# Side-chain substitutions in a minibinder against a putative zinc protease domain

The target is a putative ATP-dependent zinc protease domain-containing protein from a Candidatus Saccharibacteria bacterium, possibly just one domain of it.

Target sequence: MNSNRLILGYTEKIKIKQIDGTKISAPLVWAKVDTGAFSGVVHAENITEVGDKLEFDLFGDESLHMSISGFKTRYVRNTHGGRKKRYLADMIFEINGQEHTTKIGLDDRNKMKFDVLLGRYFIHAEQALVDTQRNIENDVEWKEMGE

Starting minibinder, 94 residues: SNYSEEEQEEILIRVLKVFGYDPNDELMQFIVDTFRDYYRQDPETALMNVLRDLKRDMGDDGLLDFIREAAEANPGLFTQAEIDYLGELIARAQ

Modelled complex:
């Protein structure tokens, strides 16, 4: 029996412990487990490169301001034909008292209903199982489809 | 589709490089492996489904426009037929 495997509902209560090895005292938040995404994403605001560091307000919260140096960039087009950067970083999440490391996006996603989306890369890397009955009362996507 | 699995994968790899994915990155390898899994399930929708998933990660802004701009800046990167094909898939991917 694989009793050691991480079991995830479509939503999970998580805490971000580190981003690129930089510790943060972040609040416990609901994350959506999004099997329609590769990396997923963590919402941040005021994302700016300063020298060789990336600075941002985690969850758009100025009290959770961070500065990291280990990030990867991806490029997308803005509405004026130039390049707009998107960022990836290694993060450590705590789920049910256990720490998990993944590579995940950092982006300004004000329209998301969850500040964290966990994608298939995380599920695959952790060899996690998805239990559709777990945390069903907090699954915003499920409630919206049912309503 | 007119493209073989290998041709579709090569197209996908070029798209990922345009977006700045590192060929040696485990995330890029996972995306390519996902394409191969989709292809085994349904060759007709495999690349479309990967492009849909990429749009979800990247916030859905201007994927096709970015590919066209990269193609104009580097004329050998994609054929016009490949650009038209990607445009059709991205339009269907919502």

The site centered on the target's loop residue F38, which was surrounded by side chains from binder helices 2 and 3. On one side lay a target helix carrying R120, Y121 and H124. On the other, a strand running from K72 to R77 met binder helices 1 and 4 and the loop after helix 1. All structures and binding outcomes here were computed, and none was measured.

Each mutant was compared with the template, the best design up to that point.

## E69→R

E69→R, in binder helix 4, was predicted to destabilize the complex. The glutamate had formed a salt bridge with the target's R77, and the mutant could not be placed reliably on the target. Reversing the charge probably turned attraction into repulsion.

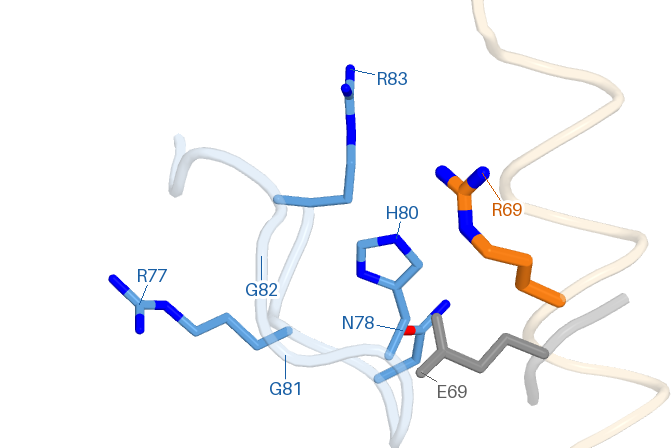
E69→R near the target's R77 and R83, with the old side chain in gray, the new one in orange and target residues in blue. Here and below, any dashes link polar atoms that lie close in one sampled model; the description keeps to bonds found in a majority of the models.

## D65→S

With D65→S, also in helix 4, the modelled interaction stayed about the same. Neither aspartate nor serine made a consistent contact with the target, so the lost charge apparently mattered little.

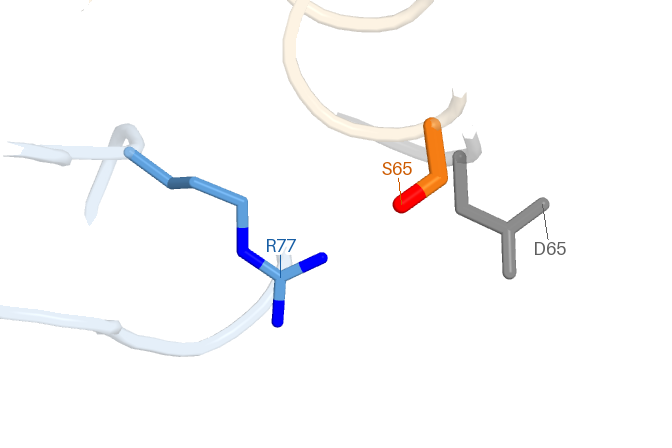
D65→S beside the target's R77.

## T34→V

T34→V in helix 2 left predicted stability essentially unchanged. Both side chains rested against the target's F38. Swapping a hydroxyl for a methyl preserves the branched shape and should suit an aromatic neighbor, but a few contacts slipped elsewhere, including binder V50's with that same ring.

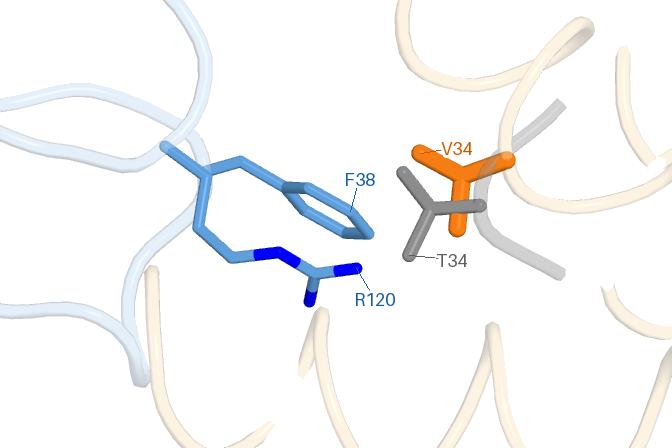
T34→V with the target's F38 and R120.

## V50→K

By the model, V50→K in helix 3 made the design far less likely to bind. Valine had been part of the nonpolar lining around the target's F38, and the lysine mutant had no dependable binding position. A long, charged side chain here would probably crowd the ring and be costly to bury.

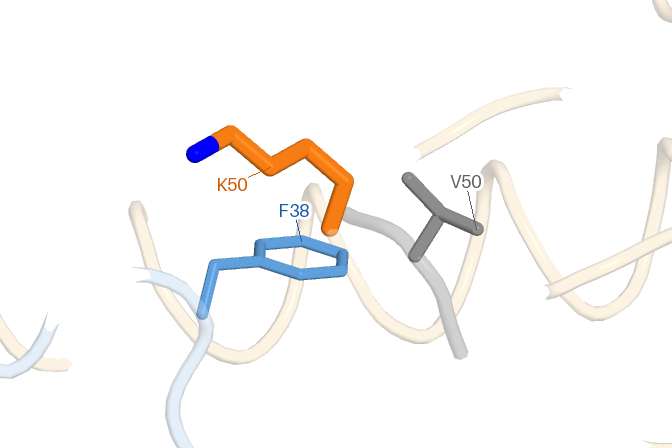
V50→K near the target's F38, with the mutant laid onto the earlier design's pose.

## F66→Q

F66→Q in helix 4 had little effect on predicted binding. Phenylalanine had lain across the target's Y75, V76 and R77, whereas glutamine reached only V76. Binder F19 also lost its contacts with that strand. The contacts do not explain why these losses cost so little.

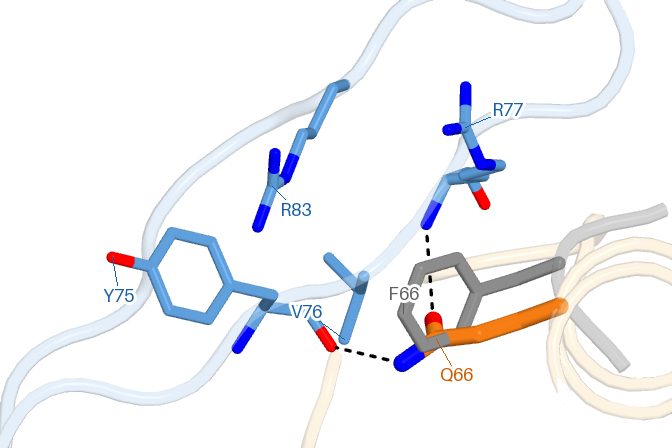
F66→Q with the target's Y75, V76, R77 and R83.

## I31→M

The modelled interaction was neither stronger nor weaker after I31→M in helix 2. Methionine took over isoleucine's contact with the target's F38, suggesting room for a flexible nonpolar chain. The mutant also tolerated losing the hydrogen bond from binder Y38 to the target's R120.

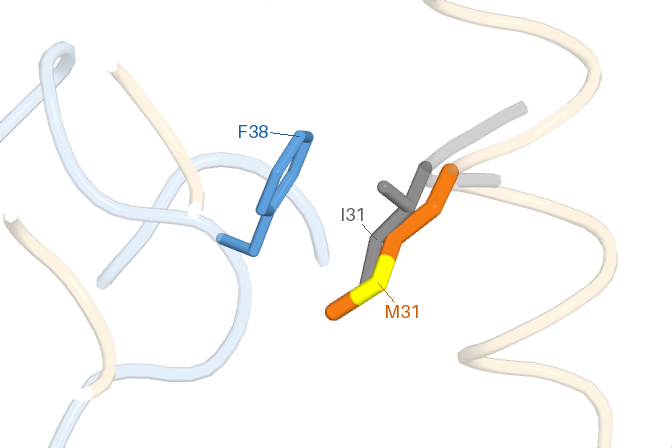
I31→M next to the target's F38.

## D53→E

D53→E in helix 3 was predicted to leave the complex about as stable as before. Like aspartate, glutamate leaned on the target's F38 and paired with R120, and it also reached G36. Keeping the charge seemed to matter more than the extra length.

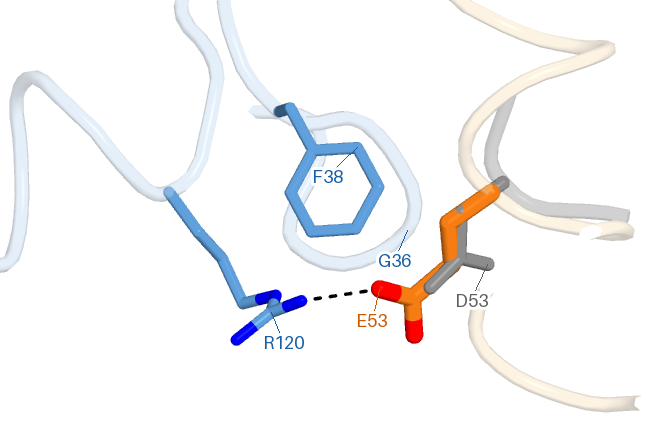
D53→E with the target's G36, F38 and R120.

## L54→A

By the model, L54→A in helix 3 was about as likely to bind as the template. Leucine had pressed against the target's F38, which alanine only grazed. The remaining side chains around the ring may have been enough to hold it.

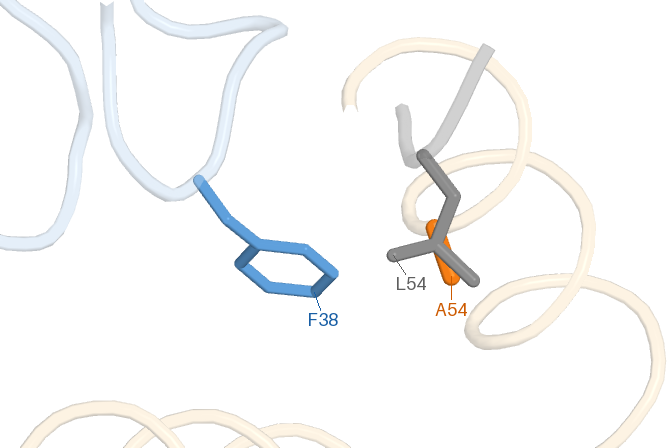
L54→A beside the target's F38.

## G59→E

G59→E, in the loop after helix 3, was predicted to stabilize the complex. Glycine had only brushed the target's R109, while glutamate lay against it and formed a salt bridge. That pairing plausibly outweighed the nearby negative charge of the target's D107.

The neighboring contacts shifted too. Binder D60, D61 and F66 gained contacts with the target's V76, T79 and R83, respectively, while binder V50 lost F38 and binder R56 lost D34 and A37. This mutant became the template.

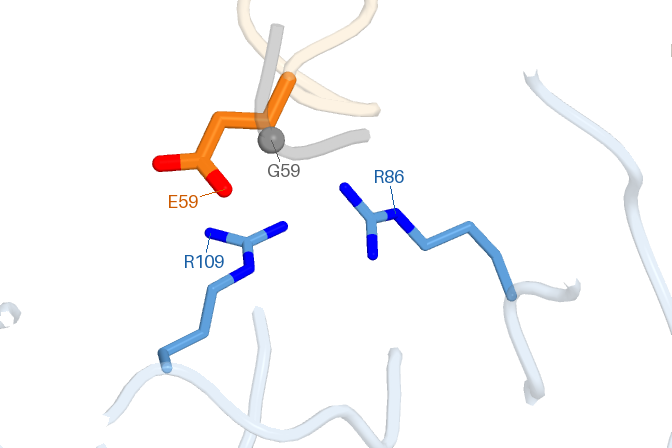
G59→E with the target's R86 and R109.

## D25→E

D25→E, in the loop after helix 1, made no real difference to the modelled interaction. Both acids formed a salt bridge with the target's R74, and the longer one touched K72 instead of K103. This basic patch appeared to accept either length.

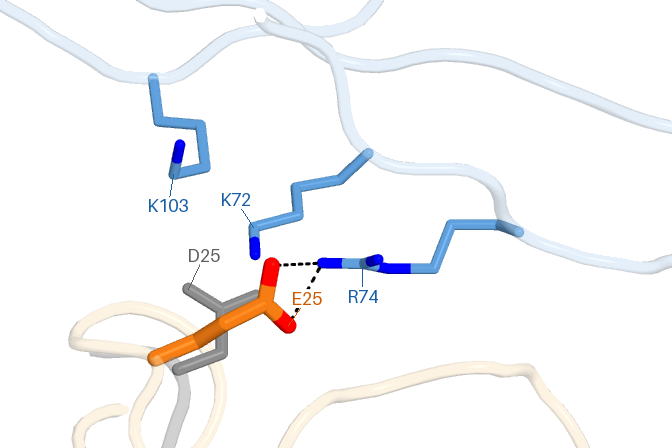
D25→E among the target's K72, R74 and K103.

## F19→Q

The modelled interaction got stronger with F19→Q in helix 1. In the template, this position's only steady contact was a backbone-to-backbone hydrogen bond with the target's Y75. Glutamine kept it and also bonded to the Y75 backbone through its side chain.

An amide can pair with the exposed edge of a strand in a way that a phenyl ring cannot, which may explain the gain. Binder M58 also settled against the target's R86. The new template carried G59→E + F19→Q.

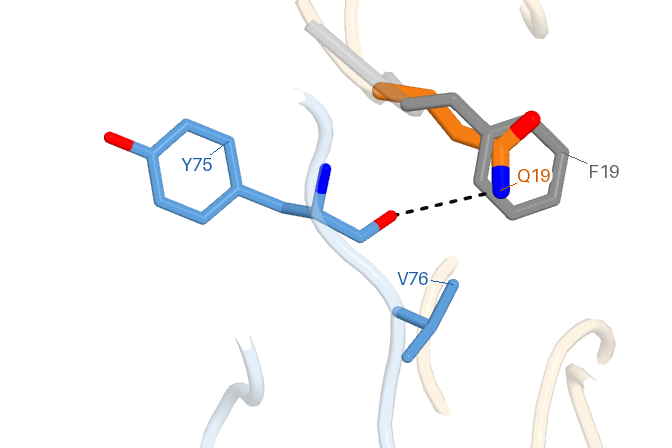
F19→Q beside the target's Y75 and V76.

## R56→E

Predicted stability held steady with R56→E in helix 3. In the template, arginine merely skimmed the target's G36, and glutamate found no lasting partner. With neither side chain well engaged, the charge reversal presumably had little to disrupt.

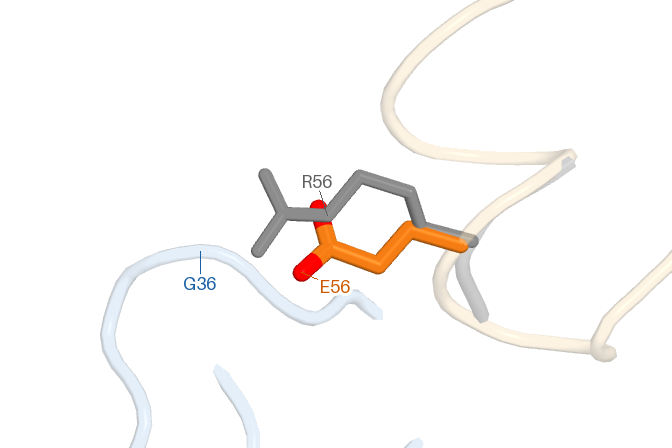
R56→E near the target's G36.

## D65→E

D65→E in helix 4 left the design about equally likely to bind, by the model. Aspartate now rested on the target's R77, while glutamate made only glancing contact with R77 and T79. Binder D60 gained a hydrogen bond to the R77 backbone, without evident benefit. As with serine, position 65 seemed to have little influence.

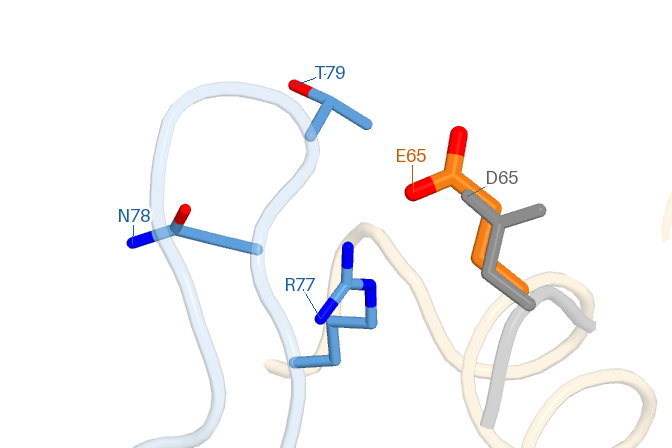
D65→E with the target's R77, N78 and T79.

## F66→Y

F66→Y in helix 4 was neutral for predicted binding. Tyrosine kept the ring's contacts with the target's Y75, R77 and R83 but lost V76, and its hydroxyl gained no hydrogen bond to the target. Binder Q19's side-chain bond to Y75 also disappeared, a hint that this bond may not be the whole reason for glutamine's advantage.

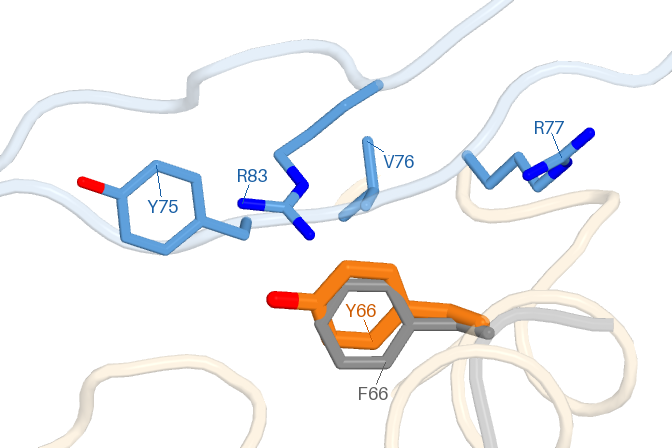
F66→Y with the target's Y75, V76, R77 and R83.

## R56→Y

R56→Y in helix 3 was predicted to stabilize the complex. Where arginine had only skimmed the target's G36, tyrosine lay across D34, G36 and A37 and hydrogen-bonded to D34. Small residues such as glycine and alanine leave a shallow surface that a flat ring can cover. That fit, together with the hydroxyl's bond, probably supplied what arginine and glutamate had not. The substitution was kept.

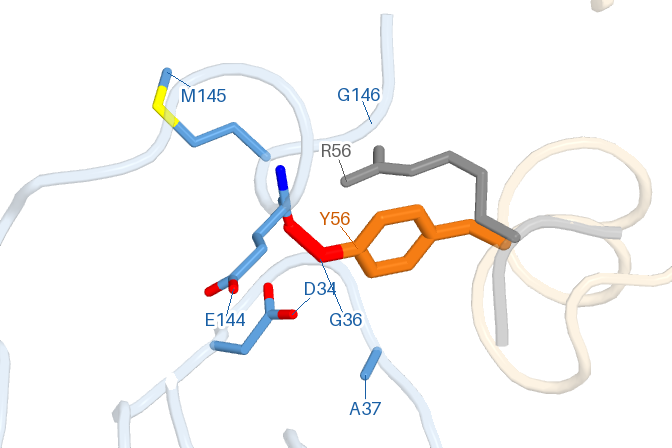
R56→Y with the target's D34, G36 and A37.

## The resulting design

The best design carried F19→Q + R56→Y + G59→E. Its interface was modelled with confidence, and it was predicted to be far more likely to bind than the starting minibinder.

Final sequence: SNYSEEEQEEILIRVLKVQGYDPNDELMQFIVDTFRDYYRQDPETALMNVLRDLKYDMEDDGLLDFIREAAEANPGLFTQAEIDYLGELIARAQ

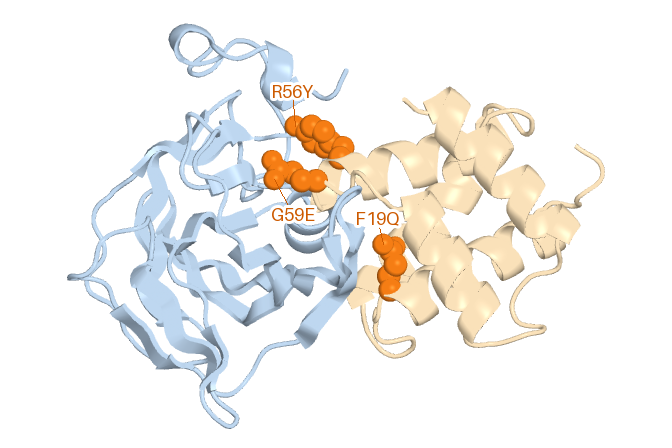
The whole final complex, with the target in pale blue, the binder in pale orange and the side chains that differ from the start as orange spheres.

## What this target wants from a binder

The predictions favor a largely nonpolar pocket for the target's F38, built from binder F30, I31, T34, V50 and L54. Modest changes at 31 and 34 were tolerated, as was alanine at 54. Binder D57 hydrogen-bonded to the target's F38–G40 backbone, and L27 and F30 covered the target's Y121, although these three binder positions were never varied.

Around that pocket, the predictions favor acids facing the target's arginines: binder E59 at R109, E69 at R77, and either aspartate or glutamate at 53 for R120. They also favor glutamine at binder position 19, beside the target's Y75 backbone, and tyrosine at 56, over the target's D34 loop. Binder positions 65 and 66 accepted each replacement tried, and 25 accepted either acid.

The changes to avoid, by the model, are a positive charge opposite the target's R77 and, above all, a lysine at binder position 50 in the pocket for F38.